Q: The target is a DUF2017 family protein from an Acidimicrobiia bacterium: MRRPFKSHREGISVRLSEIERQFLAGLPELLEAVDRAPDDPAHARLHVEAYPDDPEAQRDMTEYSGSQLAEARDADRQRFLASLDRPVLDREEAQAWLTVLGDARLALAARLGITEPGWETANEEDPERITLGFLSFLQDQLVDVLMDQL

The starting binder is a nanobody: EVQLQASGGGFVQPGGSLRLSCAASGYSSLFYAIGWFRQAPGKEREFVSAINLGSSGTTYYADSVKGRFTISRDNSKNTVYLQMNSLRAEDTATYYCAPLFAGFDRGSPRGYRYWGQGTQVTVSS

Folding the sequences together gives this model.
């Protein structure tokens, strides 16, 4: 079994295939498309409302925090892309990877209608489920290495 | 290295038929669909058709080719075909196939990778 992440003196070493890296390279563009598409089921999953029962308060919160949240998302995505070909991630890069992997997993699951218990084991040979499994595996492995370094 | 190579192009008269093949030097379980695009000189790459690689096998077509083109897949050979009937002069282009990763728009070339050289289709009287 190949380990995609290992502890390293200067951070976290990364071992991914060329195909796996090419898939990951597309994730920021995928997430940007979700951000621009309010009708996308993934949009609601990534843009959780603070005041779902008070539309006026929700509009105020969105106006106050919206540009800061968008800038933070862009910064994480840019850091992820810039570090994709690096053999070793520093802590800030590893945290950006966790954010992008987590967001991509939620977005893909929402688009595929995966919200029910037991779905993850049904028809695991379909490409969309294999892709979600890959994202979950990377996320879990990166979390494990980061926790071991604490 | 993975590339999907299109073949089967040629010269044909209007109203004629051609069958294109898309063969891979390798496949990945991360590929969600195979798509066909075409590009005429001086124009952008245009979506033609796509087929999902999962159990559903759902097919998609650009409006300009619906009813004339049929995409299909032979799982035993890892090959995707594009049957093109009732060809028109406007169908003249280089045809490309490529895999699509999950989560990307089938109609946009941006989510496709590993483009091959393509195969020329020329429809002329």
């Amino acid at each position: 079994m190949r380990r995609p992440f290992k502890s390293h003196r200067e951070g976290i070493s990364v071992r991914l295939s060329e195909i796996e890296r090419q898939f990951l390279a597309g994730l920021p563009e995928l997430l940007e498309a979700v951000d621009r598409a309010p009708d996308d089921p993934a949009h609601a999953r990534l843009h959780v409302e603070a005041y779902p029962d008070d539309p006026e308060a929700q509009r105020d919160m969105t106006e106050y925090s919206g540009s800061q949240l968008a800038e933070a998302r862009d910064a994480d995505r840019q850091r992820f892309l810039a570090s994709l070909d690096r053999p070793v991630l520093d802590r800030e890069e590893a945290q950006a990877w966790l954010t992008v992997l987590g967001d991509a997993r939620l977005a893909l699951a929402a688009r595929l209608g995966i919200t029910e218990p037991g779905w993850e084991t049904a028809n695991e040979e379909d490409p969309e489920r294999i892709t979600l499994g890959f994202l979950s595996f990377l996320q879990d492995q990166l979390v494990d290495v980061l926790m071991d370094q604490l | 290295e993975v590339q999907l190579q299109a073949s089967g192009g040629g010269f044909v008269q209007p109203g004629g038929s051609l069958r294109l093949s898309c063969a891979a030097s390798g496949y990945s379980s991360l590929f969600y669909a195979i798509g066909w695009f075409r590009q005429a000189p001086g124009k952008e790459r245009e979506f033609v058709s796509a087929i999902n690689l999962g159990s559903s096998g759902t097919t998609y077509y650009a409006d300009s080719v619906k009813g004339r083109f049929t995409i299909s897949r032979d799982n035993s050979k890892n090959t995707v075909y594009l049957q093109m009937n009732s060809l028109r002069a406007e169908d003249t282009a280089t045809y490309y196939c490529a895999p699509l990763f999950a989560g990307f728009d089938r109609g946009s070339p941006r989510g496709y990778r590993y483009w091959g050289q393509g195969t020329q289709v020329t429809v002329s009287s």

Where do they meet?

A: Mostly on the target's helices. In the binder's CDR1, S28, S29 and L30 lie against a largely hydrophobic patch that includes target I19, F23, I130 and F134. In CDR3, F101 sits on target I19, Q22 and F23, F104 covers target G26 and L30, and R110 forms a salt bridge with target E29. All structures and outcomes here are computed predictions, plausible but not checked by measurement.

Q: Would S29V make the binder better?

A: Probably not; it looks far worse. Serine in this CDR1 position rests on target I130, but the variant has no reliable pose. Valine branches next to the backbone, which may not suit the loop.

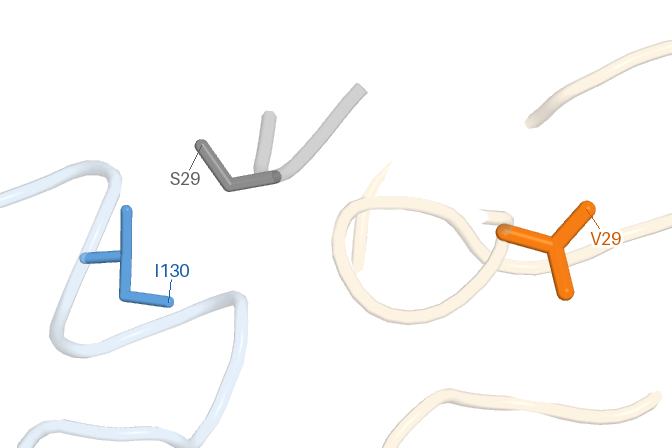
S29V on the parent's pose near target I130, with the old side chain gray, the new one orange and target residues blue. Each close-up shows one of several predicted models, with close polar atoms joined by dashes; some don't hold up in repeat predictions, and the text doesn't count them.

Q: Is the G103F variant better, worse or a tie?

A: Better, by prediction, so it becomes the parent for further edits. Glycine in CDR3 offers only a backbone hydrogen bond to target R111. Phenylalanine keeps that bond and adds packing against target L108, L112, E128 and T131, probably filling space that glycine leaves empty.

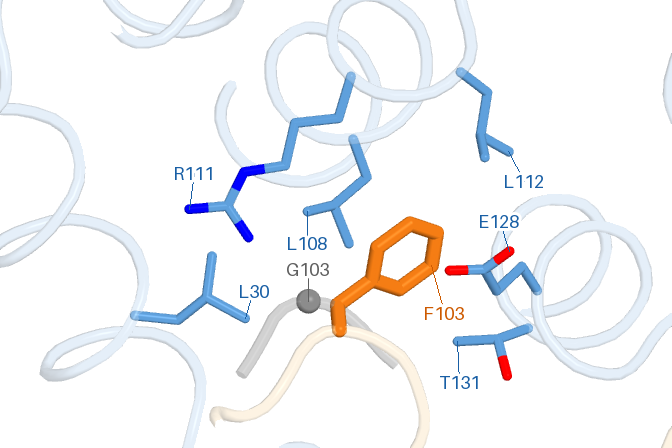
G103F among target L30, L108, R111, L112, E128 and T131.

Q: Is S28V positive, negative or null for affinity?

A: Strongly negative, most likely. The CDR1 serine lies against target I19, and with valine the binder has no convincing placement. The position may need a polar group despite its hydrophobic neighbour.

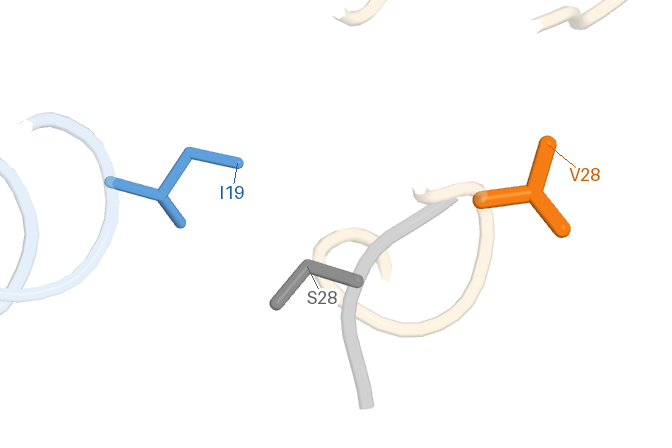
S28V on the parent's pose beside target I19.

Q: Should I prioritize a variant with L30V, F31K and G54Y?

A: No; predicted binding falls sharply, and the pose is uncertain. In the parent, L30 contacts target E20, F23, T131 and F134, while binder F31 and G54 only graze the surface. Shortening the leucine could cost packing, but any of the edits might be responsible.

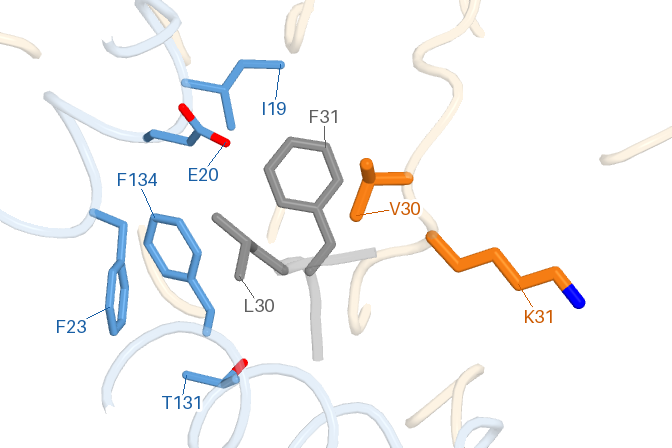
L30V and F31K on the parent's pose, with target I19, E20, F23, T131 and F134.

Q: Do G54A, R110L and R113F together gain affinity?

A: No, they reduce predicted affinity. Binder position 54 stays peripheral. In CDR3, R110 trades its salt bridge with target E29 for simple packing, and R113 does the same with its hydrogen bond to target Q22. Nonpolar side chains probably suit these polar partners poorly, though no edit is isolated.

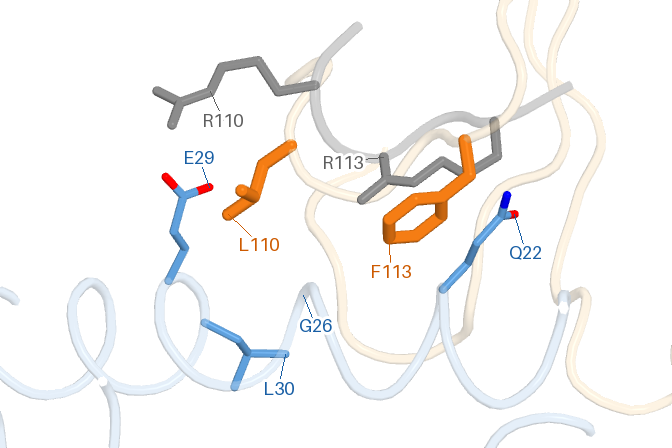
R113F and R110L with target Q22, G26, E29 and L30.

Q: Does S29W weaken or strengthen binding?

A: It strengthens modelled binding and joins G103F in the parent. Tryptophan rests on target I130 as serine does, and its broad ring may cover that hydrophobic side chain better. Contacts also move elsewhere: binder E1 reaches target S17 and E18, while binder S28 eases off target I19, so the benefit may not be purely local.

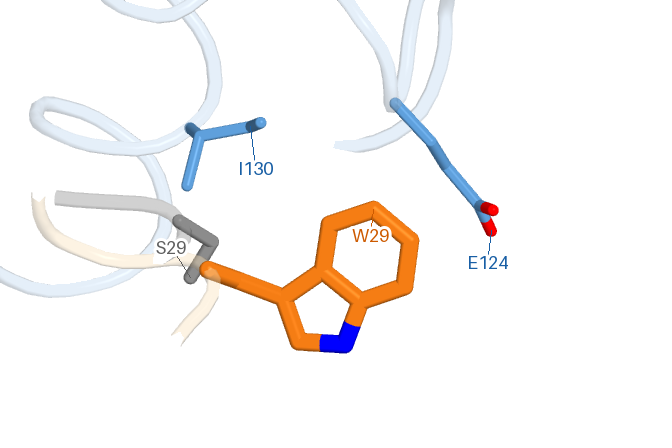
S29W with target E124 and I130.

Q: Would R110Y improve the binder?

A: Probably not; it looks much worse. Tyrosine lies against target E29 and L30 but cannot make arginine's salt bridge, and nearby backbone hydrogen bonds to target E29 and Q22 disappear. The extra packing apparently cannot replace those polar links.

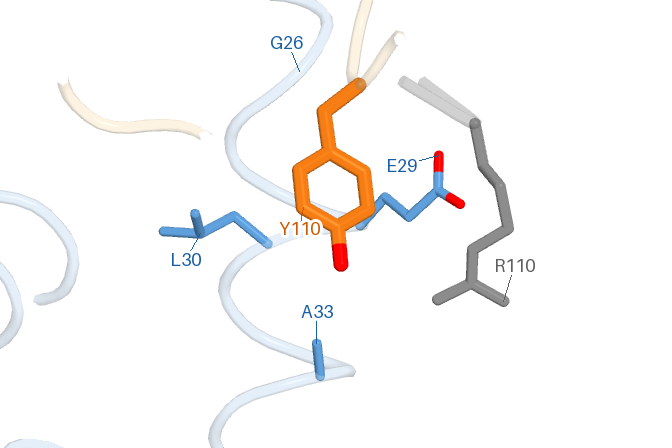
R110Y with target G26, E29, L30 and A33, the parent overlaid on the variant's pose.

Q: How would you tag P99I with F101T and F104M: better, worse or tie?

A: Far worse in the prediction, with no dependable pose. In the parent, these CDR3 residues together cover target I19, Q22, F23, G26, L27 and L30. Removing two aromatic rings and a rigid proline may disturb both packing and loop shape, but the effects cannot be separated.

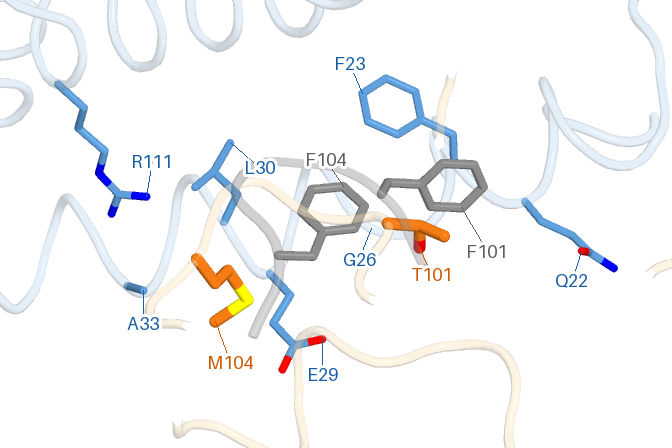
F104M and F101T with target Q22, F23, G26, E29, L30, A33 and R111.

Q: How does R110H rate for affinity?

A: Negative, most likely. Histidine only brushes target E29, and the salt bridge is gone. Being shorter and mostly uncharged, it seems a poor substitute for arginine opposite this acid.

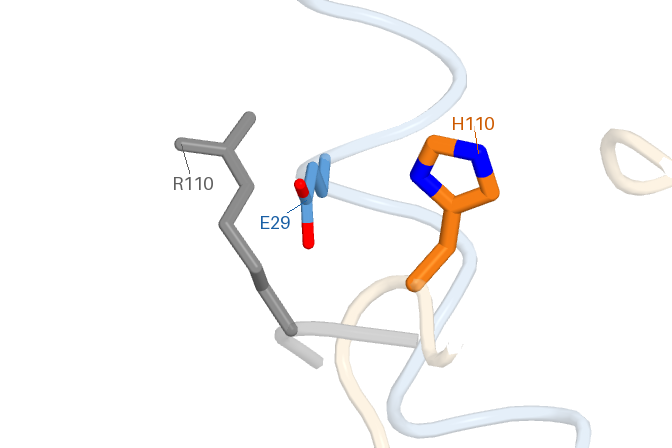
R110H beside target E29.

Q: Does F104I deserve priority when I choose binders to make?

A: No; expected binding drops steeply. Isoleucine touches the same target residues, F23, G26, L27 and L30, but its neighbours rearrange. Binder F103 leaves target L112 and E128 for target L27 and L30, and binder R110 loses its salt bridge. The flat ring at 104 may help hold CDR3 in place.

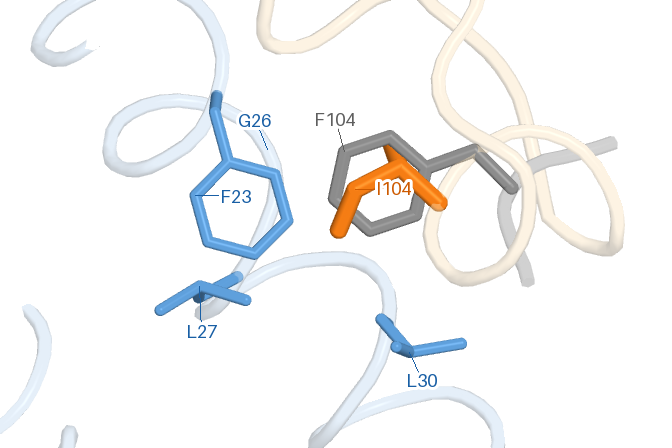
F104I against target F23, G26, L27 and L30.

Q: Is F104I combined with R113E and Y114H a gain in affinity?

A: No, predicted affinity is much lower, and no clear pose emerges. In the parent, R113 forms a salt bridge with target D85, and binder Y114 hydrogen-bonds to the same acid. Glutamate could repel it, but F104I is very damaging alone, so the other edits' share is unknown.

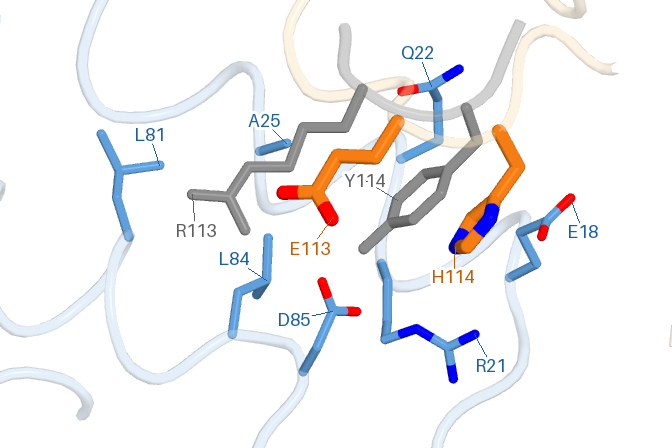
Y114H and R113E on the parent's pose, with target E18, R21, Q22, A25, L81, L84 and D85.

Q: Do F103Y, Y112F and R113G weaken or strengthen binding?

A: They greatly weaken modelled binding, and the binder sits differently. Its residue 103 leaves the site around target L108 and L112 and merely skims target L150. Binder positions 112 and 113 lose their hold on target Q22, and the salt bridge to target D85 goes too. No single edit can be blamed.

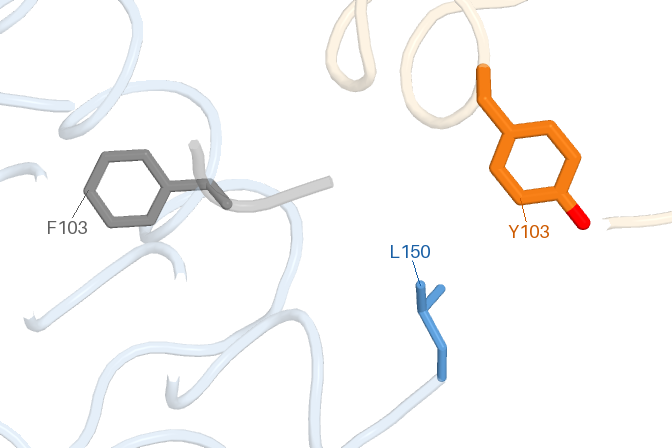
F103Y near target L150, the parent overlaid on the variant's pose.

Q: Would Y114F make a better binder?

A: Probably not; it looks worse. The ring still meets target E18 and Q22 and picks up target I19, but loses target R21 and the hydrogen bonds to target D85 and Q22. Tyrosine's hydroxyl likely anchors this end of CDR3.

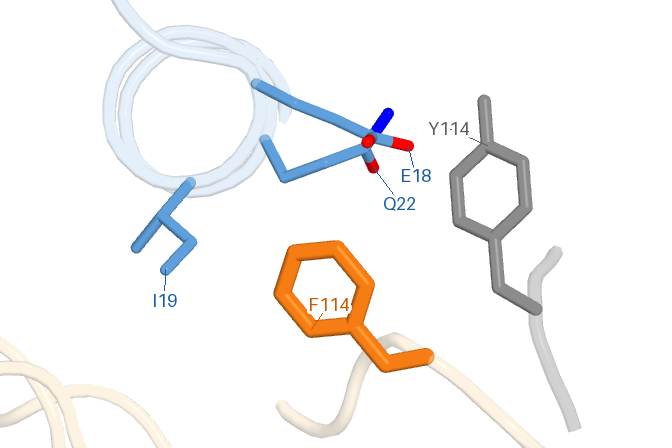
Y114F with target E18, I19 and Q22, the parent overlaid on the variant's pose.

Q: Better, worse or tie for F104Q?

A: Worse, as predicted. Glutamine makes no lasting contact where phenylalanine covers target F23, G26, L27 and L30. Binder F103 moves onto much of that patch, giving up target L112, E128 and T131. A polar amide seems ill suited to this greasy surface.

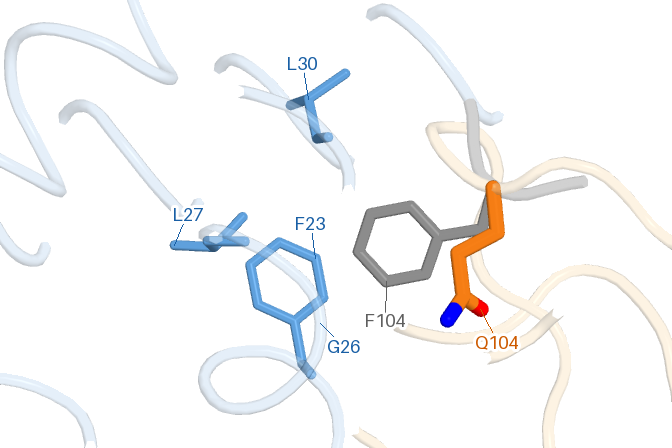
F104Q with target F23, G26, L27 and L30.

Q: Are S28T, F31Y and G107Y together positive, negative or null for affinity?

A: Positive, most likely, and all three pass into the parent. Binder residue 28 now grazes target A122 instead of I19, residue 31 stays on target I19, and residue 107 has no stable contact either way. The pose shifts: binder W29 gains target M1 and F134, and binder L4 gains target I19, while some other contacts lapse. The edited residues' own contacts do not explain the gain.

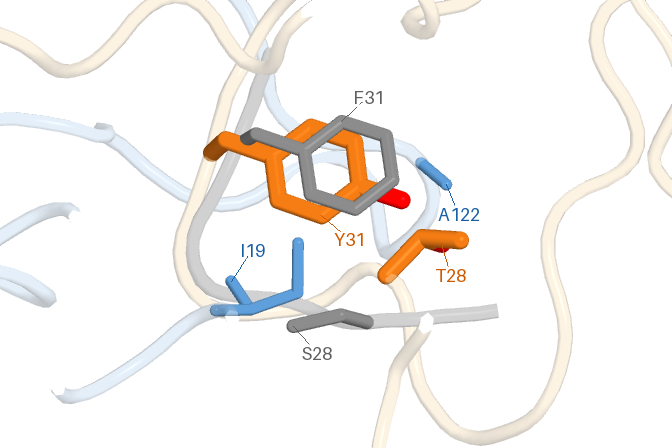
F31Y and S28T with target I19 and A122.

Q: Should I prioritize W29G with L100R and R113G?

A: No; computed binding falls a long way, with no trustworthy pose. The glycines remove the tryptophan lying on target M1, I130 and F134 and the arginine paired with target D85. Binder L100 has no stable target contact, though a charge there might disturb CDR3. Any of these could contribute.

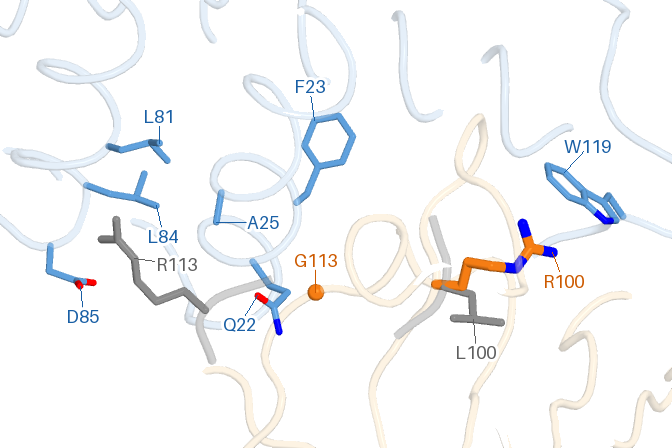
R113G and L100R on the parent's pose, with target Q22, F23, A25, L81, L84, D85 and W119.

Q: Is Y32L a gain-of-affinity edit?

A: No, it sharply reduces predicted affinity. The CDR1 tyrosine lies against target W119 and P127, whereas leucine meets target E128 in a shifted pose. Binder N52 also loses its hydrogen bond to the backbone of target E120. An aromatic ring probably fits the tryptophan and proline better.

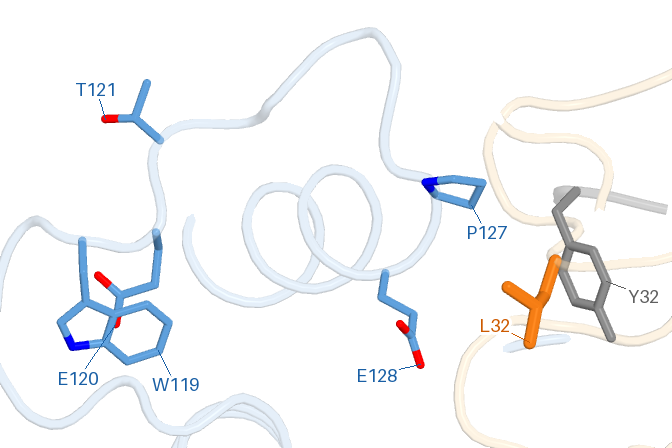
Y32L with target W119, E120, T121, P127 and E128.

Q: Does T28I weaken or strengthen binding?

A: It is predicted to weaken it greatly, leaving the pose unresolved. Threonine hardly reaches target A122, so direct contacts do not explain this. Since serine and threonine are tolerated while valine and isoleucine fare badly, the hydroxyl may support the shape of CDR1.

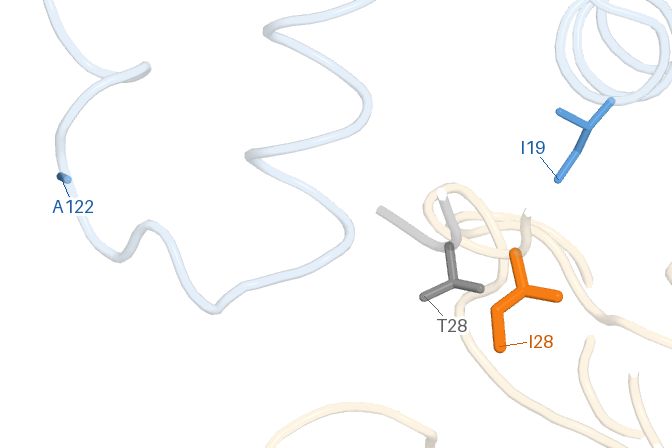
T28I near target I19 and A122.

Q: Which design is best overall?

A: The one carrying S28T, S29W, F31Y, G103F and G107Y. It is predicted to be far better than the start, with a confidently modelled interface.

Its sequence is: EVQLQASGGGFVQPGGSLRLSCAASGYTWLYYAIGWFRQAPGKEREFVSAINLGSSGTTYYADSVKGRFTISRDNSKNTVYLQMNSLRAEDTATYYCAPLFAFFDRYSPRGYRYWGQGTQVTVSS

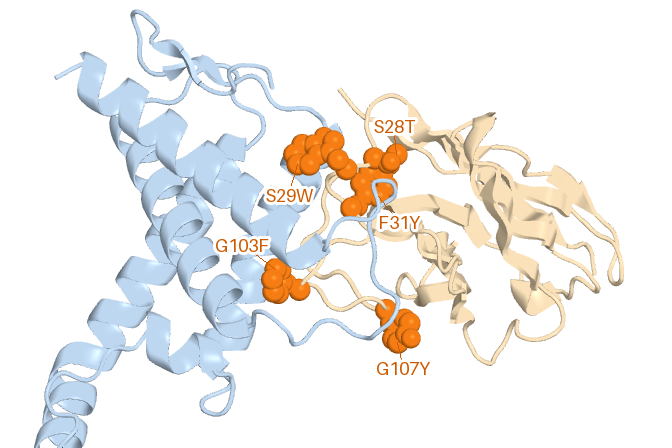
The whole final complex, with the target pale blue, the binder pale orange and side chains that differ from the start as orange spheres.

Q: What does this target want from a binder?

A: The predictions favor aromatic side chains over its hydrophobic patches. Single edits support binder W29 on target I130, binder Y32 on target W119 and P127, binder F103 by target L108 and T131, and binder F104 across target F23, G26, L27 and L30. Binder L30 and F101 also sit in this core, though they change only alongside other edits.

Beside the core, the predictions favor polar partners for the target's acids. Binder Y114 hydrogen-bonds to target D85, and binder R113 pairs with the same acid, although its effect is never isolated. Arginine is preferred at binder 110, opposite target E29, even though the final model shows only packing there.

They favor a small hydroxyl side chain at binder 28 as well. The binder edits they disfavor are valine or isoleucine at 28, valine at 29, loss of the rings at 32 and 104, loss of the charge at 110, and loss of the hydroxyl at 114.